Side-chain substitutions in a minibinder against an Acinetobacter DUF4102 protein

The target is a DUF4102 domain-containing protein from Acinetobacter terrae.

Target sequence: MLNNLKIKQLKAKDKIYRIADHSALCIEVRTSGRKFWCYRYWYLNITKILTIGSYPEISLSYARDKTKEYRGYVLAKNPDRSKNRSE

Starting binder: GKPTYTAKEVRKMAKKDPDFALKLGIVAKARRNPKDKLIYKQQEKQMMKKFGLSKKQVKSMAKIYAKYGLN

Modelled complex:
């Protein structure tokens, strides 16, 4: 689970990496050190990632609110209730 | 190229591609909210790049979504 102190301390590495929050939200740290909020979701047994926007312009609390909103969009557009998704 | 898309065409695209559907839903809602300006621009850029769309086409599709709700 992320907090503002943890996010601030994340440093760039040789490759892009992501740190998960409590839900489908994660923060992506690019090789430049730039940080982006990402929404992770499943479709046809494939993990997909949507870039929401940049940190810190988009706050942690706002990114979490958007994750809840976006989950509603994905559920509304994918009525299949099968249990073939994986986490 | 294609100057605009019909609601039927947009609906088919959204059915086939969940990334398109998700980005479209986000852009449509973000378009009218000043707090979401950066989110709109991020999704607009990605839609232009990934789907070969112009800014005008993205805006037109967002209006269709807002009017009809592509379920």
């Amino acid at each position: 689970m992320l907090n503002n102190l943890k996010i601030k301390q994340l440093k760039a590495k040789d490759k892009i990496y992501r740190i998960a929050d409590h839900s489908a939200l994660c923060i992506e740290v690019r090789t430049s050190g730039r940080k982006f909020w990402c929404y992770r979701y499943w479709y046809l047994n494939i993990t997909k990632i949507l870039t929401i926007g940049s940190y810190p312009e988009i706050s942690l609390s706002y990114a979490r609110d958007k994750t809840k909103e976006y989950r509603g969009y994905v559920l509304a557009k994918n009525p299949d209730r099968s249990k073939n998704r994986s986490e | 190229g294609k100057p605009t898309y019909t609601a039927k065409e947009v609906r088919k695209m959204a059915k086939k591609d969940p990334d398109f559907a998700l980005k479209l839903g986000i852009v449509a809602k973000a378009r009218r909210n000043p707090k979401d300006k950066l989110i709109y621009k991020q999704q607009e850029k990605q839609m232009m790049k990934k789907f070969g769309l112009s800014k005008k086409q993205v805006k037109s599709m967002a209006k269709i979504y807002a009017k009809y709700g592509l379920n």

All structures and binding changes here are computed predictions, not measurements.

The first mutant is L22V+K29R+L38Y. In binder helix 2, Leu22 nestles among target Tyr39, Tyr41, Leu50, Tyr73 and Val74, and Lys29 grazes target Glu69 and Tyr73. Leu38, in helix 3, rests on target Glu57. Incorporating these substitutions is predicted to reduce affinity sharply, so the starting binder remains the parent sequence. The pose shifts: Arg29 forms a salt bridge with Glu69 and Tyr38 moves to target Thr51 and Gly53, but Val22 retains only Tyr41. Valine may be too short for this hydrophobic patch, although its effect is not isolated.

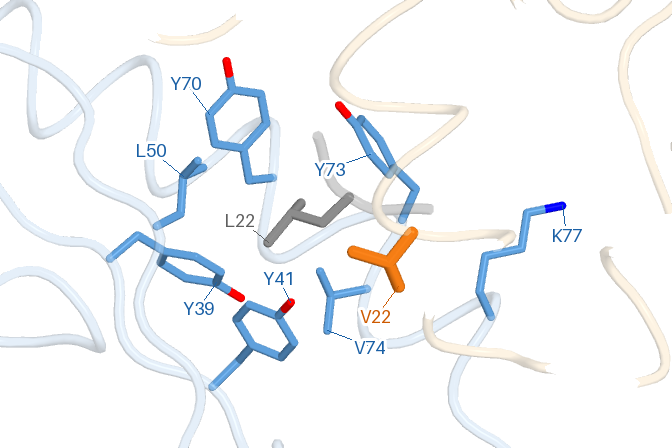
L22V among target Tyr39, Tyr41, Leu50, Tyr73 and Val74, with the old side chain gray, the new one orange and target residues blue. In every panel, a dashed line is a polar contact in that particular model; a bond that most other predictions lack is treated as absent in the text.

In K16R+K23V+Q46N, the original binder residues only brush the target: Lys16 at Tyr43, Lys23 at Leu50 and Gln46 at Thr51. Against the target, this combination makes for an essentially unchanged binder in the prediction, and it is not kept. Arg16 finds no lasting contact and Val23 stays marginal. Asn46 meets Leu50 and hydrogen-bonds to the Thr51 backbone, but binder Leu22 and Ile26 lose Leu50, so gains and losses may cancel.

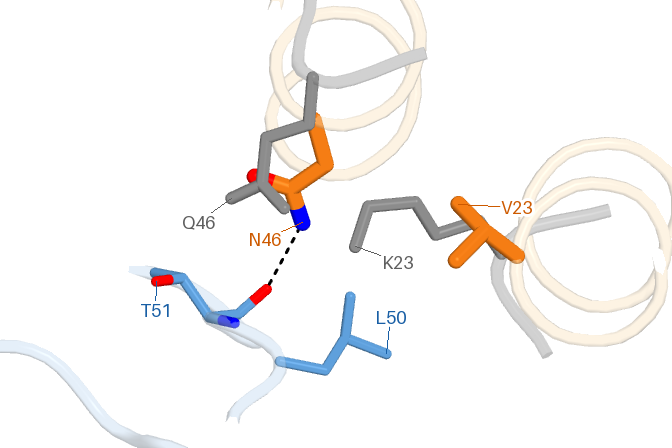
Q46N and K23V beside target Leu50 and Thr51.

Q46H changes only the helix 3 glutamine that skims target Thr51. Introduced into the binder, it gives a predicted affinity that is severely compromised. His46 still skims Thr51, while binder Gln42 loses target Ile52. The contacts do not explain so large a drop.

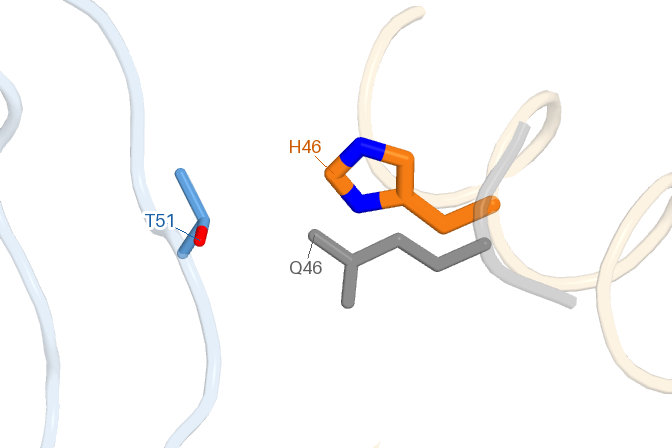
Q46H beside target Thr51.

K23R+K29R+D36H replaces the two lightly engaged lysines of helix 2 and the binder's loop residue Asp36, which hydrogen-bonds to target Tyr62 and forms a salt bridge with target Lys66. Due to these substitutions, the modelled interaction is badly undermined, and no reliable pose emerges. Both arginines preserve charge, so suspicion falls on the lost carboxylate.

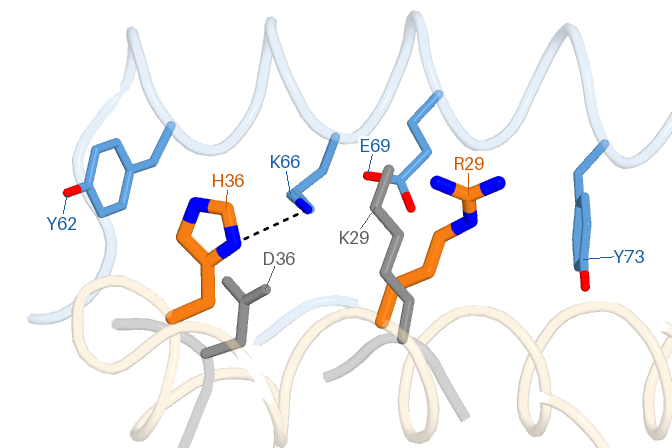
D36H and K29R with target Tyr62, Lys66, Glu69 and Tyr73.

G69A adds a methyl group in binder helix 4, where Gly69 has no lasting target contact. The G69A variant loses predicted affinity. Ala69 just reaches target Arg81, and the binder's Lys35 backbone gains a hydrogen bond to target Tyr62, while binder Ile39 loses target Ile58. Glycine may allow a backbone shape that alanine resists, but the contacts give no clear cause.

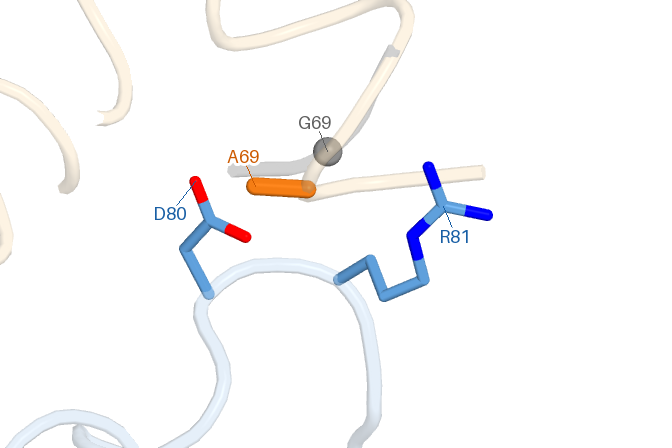
G69A near target Asp80 and Arg81.

Y65M replaces another helix 4 residue without a persistent partner on the target. Carrying Y65M, the modelled complex appears about as stable as that of the parent sequence, which is retained. Met65 finds no partner either, which probably explains the tolerance.

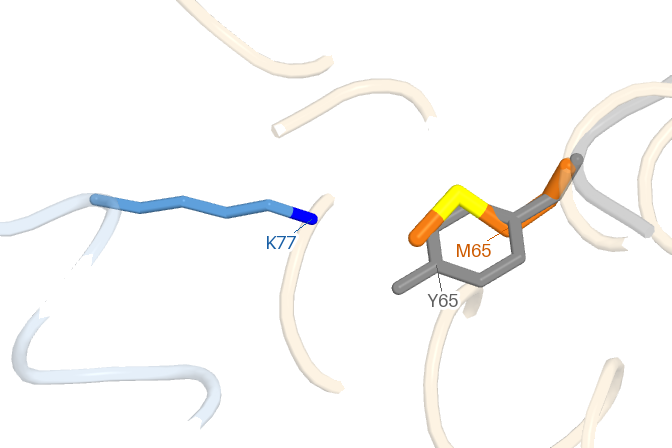
Y65M near target Lys77.

L38M alters the binder leucine lying against target Glu57. Incorporating it is expected to reduce affinity. Met38 lies against the same residue, so the contacts leave the loss unexplained; branched leucine may simply fit better than flexible methionine.

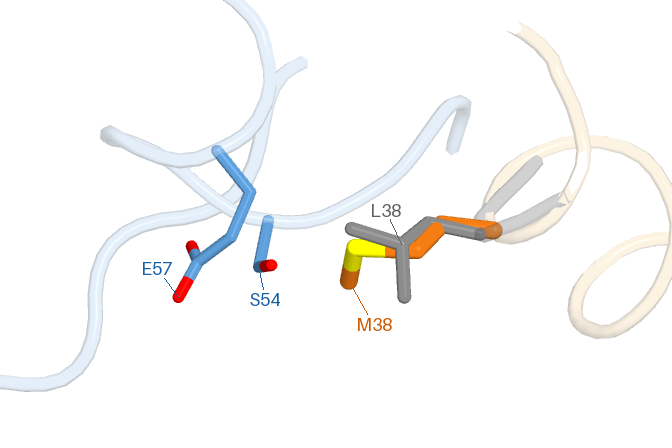
L38M beside target Ser54 and Glu57.

D36S changes only the binder aspartate that engages target Tyr62 and Lys66. Against the target, it makes for a far worse binder in the prediction, with no dependable pose. Serine is short and uncharged and, like histidine, cannot supply a carboxylate. This single substitution suggests that the aspartate anchors the loop to the target.

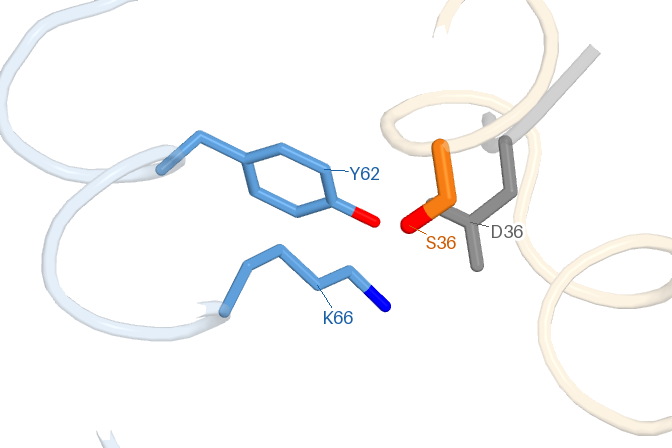
D36S, laid onto the pose of the parent sequence, with target Tyr62 and Lys66.

K29E+Q42E+Q43K reverses the charge of binder Lys29, near target Glu69, and places charges in helix 3. There Gln42 lies on target Thr51 and Ile52, and Gln43 touches target Leu50 and hydrogen-bonds to the Thr51 backbone. Introduced together, these substitutions give a computed affinity that is greatly compromised, and the binder cannot be placed with confidence. Glu29 may repel Glu69, and charged groups may be costly to bury against the target strand.

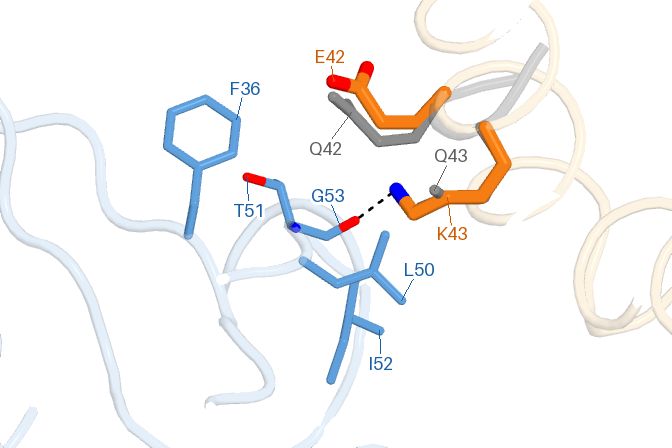
Q42E and Q43K along target Leu50, Thr51, Ile52 and Gly53.

P18A+D36S+Q43E replaces Pro18 of binder helix 2, which contacts target Tyr43 and Lys48, along with the hydrogen-bonding Asp36 and Gln43. Due to this combination, the predicted interaction is heavily undermined, again without a trustworthy pose. D36S does as much alone, so little can be inferred about the other two.

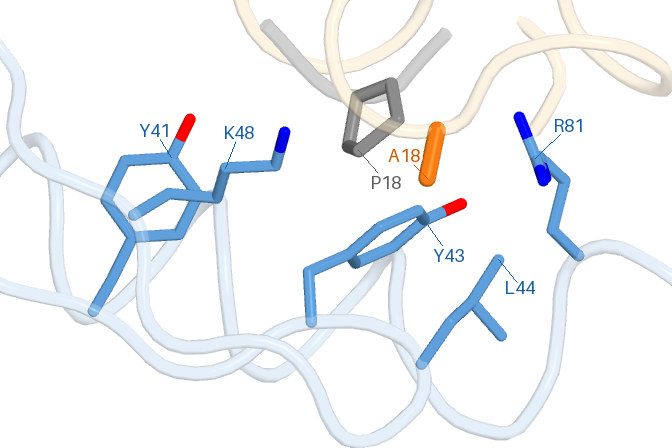
P18A near target Tyr41, Tyr43 and Lys48.

P18V+A21D+D36Y changes the same proline and aspartate, plus binder Ala21, which grazes target Lys77. This variant loses much of its predicted affinity and has no settled pose. Any attraction between Asp21 and Lys77 is evidently insufficient, and the missing carboxylate at position 36 could again account for the result.

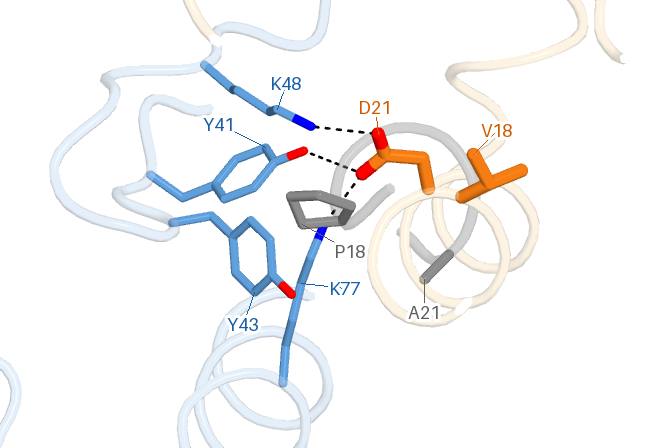
A21D and P18V near target Tyr41, Tyr43, Lys48 and Lys77.

G25F puts an aromatic ring in binder helix 2, where Gly25 makes only glancing contact with target Tyr73. Carrying G25F, the modelled complex appears more stable, and this mutant becomes the parent sequence. Phe25 lies against target Glu69 and Tyr73, and the binder's Ala21 backbone gains a hydrogen bond to Tyr73. The ring probably fills space that glycine leaves empty, and replacing glycine may also steady the helix.

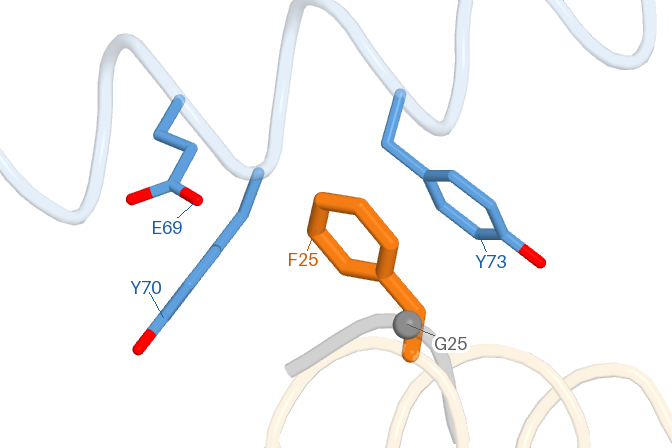
G25F beside target Glu69, Tyr70 and Tyr73.

K15E+P18L+Y65F is built on this new parent sequence, in which binder Lys15 has no regular target contact, Pro18 rests on target Tyr43, and Tyr65 brushes target Tyr73. Incorporating these substitutions is predicted to boost affinity, and all three are carried forward. Glu15 stays unengaged, but Leu18 spans target Tyr41, Tyr43 and Lys77, with a backbone hydrogen bond to Tyr43. Phe65 settles on Tyr73, as does binder Ala21 in place of its hydrogen bond, while binder Leu22 trades Tyr73 for target Tyr70. Broader nonpolar coverage of the tyrosines is the likely benefit, though no single substitution can be credited.

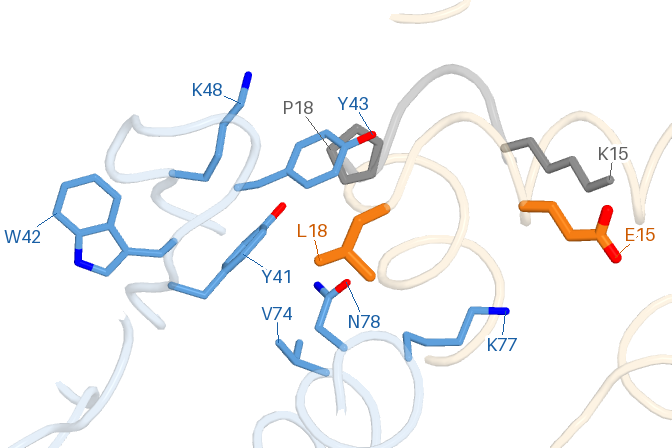
P18L and K15E near target Tyr41, Tyr43, Lys48 and Lys77.

D19Q+L22A+F25Y alters the face of binder helix 2. Asp19 hydrogen-bonds to target Tyr41, Leu22 fills the hydrophobic patch, and Phe25 covers target Glu69 and Tyr73. Against the target, this combination is predicted to make a much worse binder, and it is dropped. Gln19 keeps the hydrogen bond and Tyr25 adds one to Glu69, but Ala22 touches only target Leu50, and binder Lys29 loses the salt bridge it makes with Glu69 in the parent sequence. As with valine, a smaller residue at 22 probably leaves a gap that new polar contacts cannot offset.

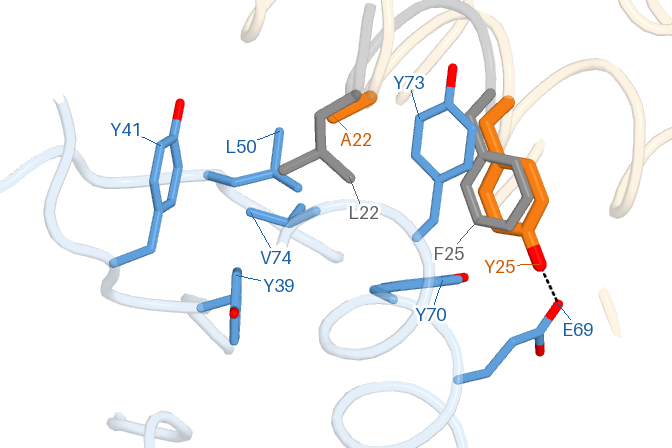
L22A and F25Y among target Tyr39, Tyr41, Leu50, Glu69, Tyr70 and Tyr73.

D17N neutralizes a binder loop residue that skirts target Tyr43. Introduced into the binder, it gives an expected affinity that is roughly conserved, and the parent sequence stands. Asn17 has no persistent contact, suggesting that this charge matters little.

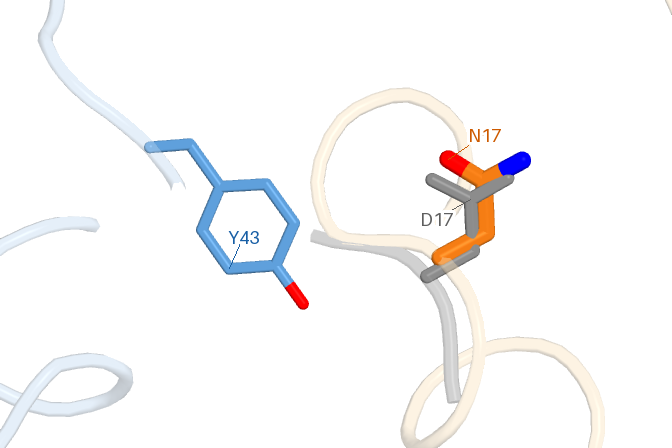
D17N near target Tyr43.

K12R+L18A+Q43N changes the binder's unengaged Lys12, its Leu18 on target Tyr41, Tyr43 and Lys77, and its Gln43 on target Leu50 and Thr51. Due to these substitutions, the computed interaction is undermined, and they are not kept. Arg12 remains free. Ala18 keeps Tyr43 and makes a backbone hydrogen bond to Tyr41 but loses Lys77, while Asn43 gives up its contacts for a hydrogen bond to the target's Ile52 backbone. Shortening either side chain could be responsible.

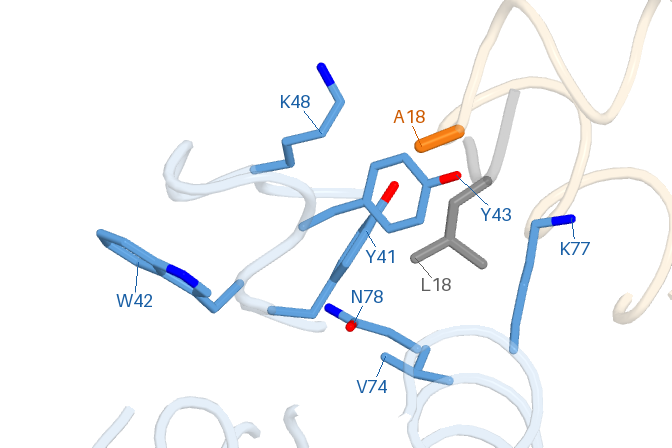
L18A near target Tyr41, Tyr43 and Lys77.

The best design overall is K15E+P18L+G25F+Y65F, which has a confidently modelled interface and is predicted to bind far better than the starting binder.

Final binder: GKPTYTAKEVRKMAEKDLDFALKLFIVAKARRNPKDKLIYKQQEKQMMKKFGLSKKQVKSMAKIFAKYGLN

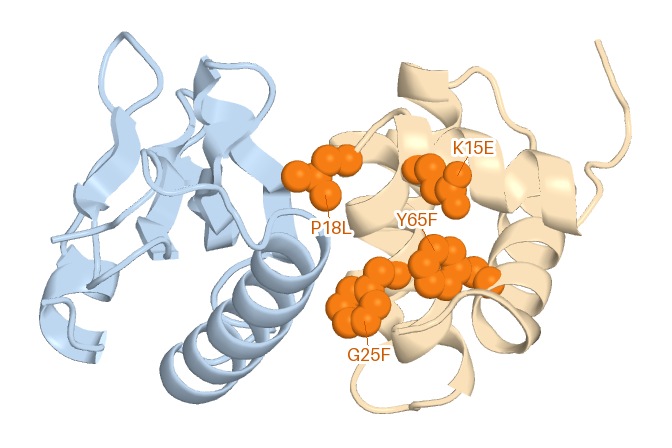
The final complex, with the target pale blue, the binder pale orange and the substituted side chains as orange spheres.

For this target, the predictions favor large nonpolar side chains over its tyrosine-rich surface: leucine at binder positions 18 and 22, isoleucine at 26, and phenylalanine at 25 and perhaps 65. They favor Asp36 facing target Tyr62 and Lys66, with Lys29 opposite target Glu69 and a hydrogen-bonding residue at 19 for target Tyr41. In binder helix 3, Leu38 and Ile39 supply nonpolar contact, while neutral Gln42 and Gln43 follow the target strand from Leu50 to Ile52. Single substitutions argue against serine at 36, methionine at 38, histidine at 46 and alanine at 69. Combined substitutions argue, less directly, against shrinking residues 18 or 22 and against placing charges at 42 and 43.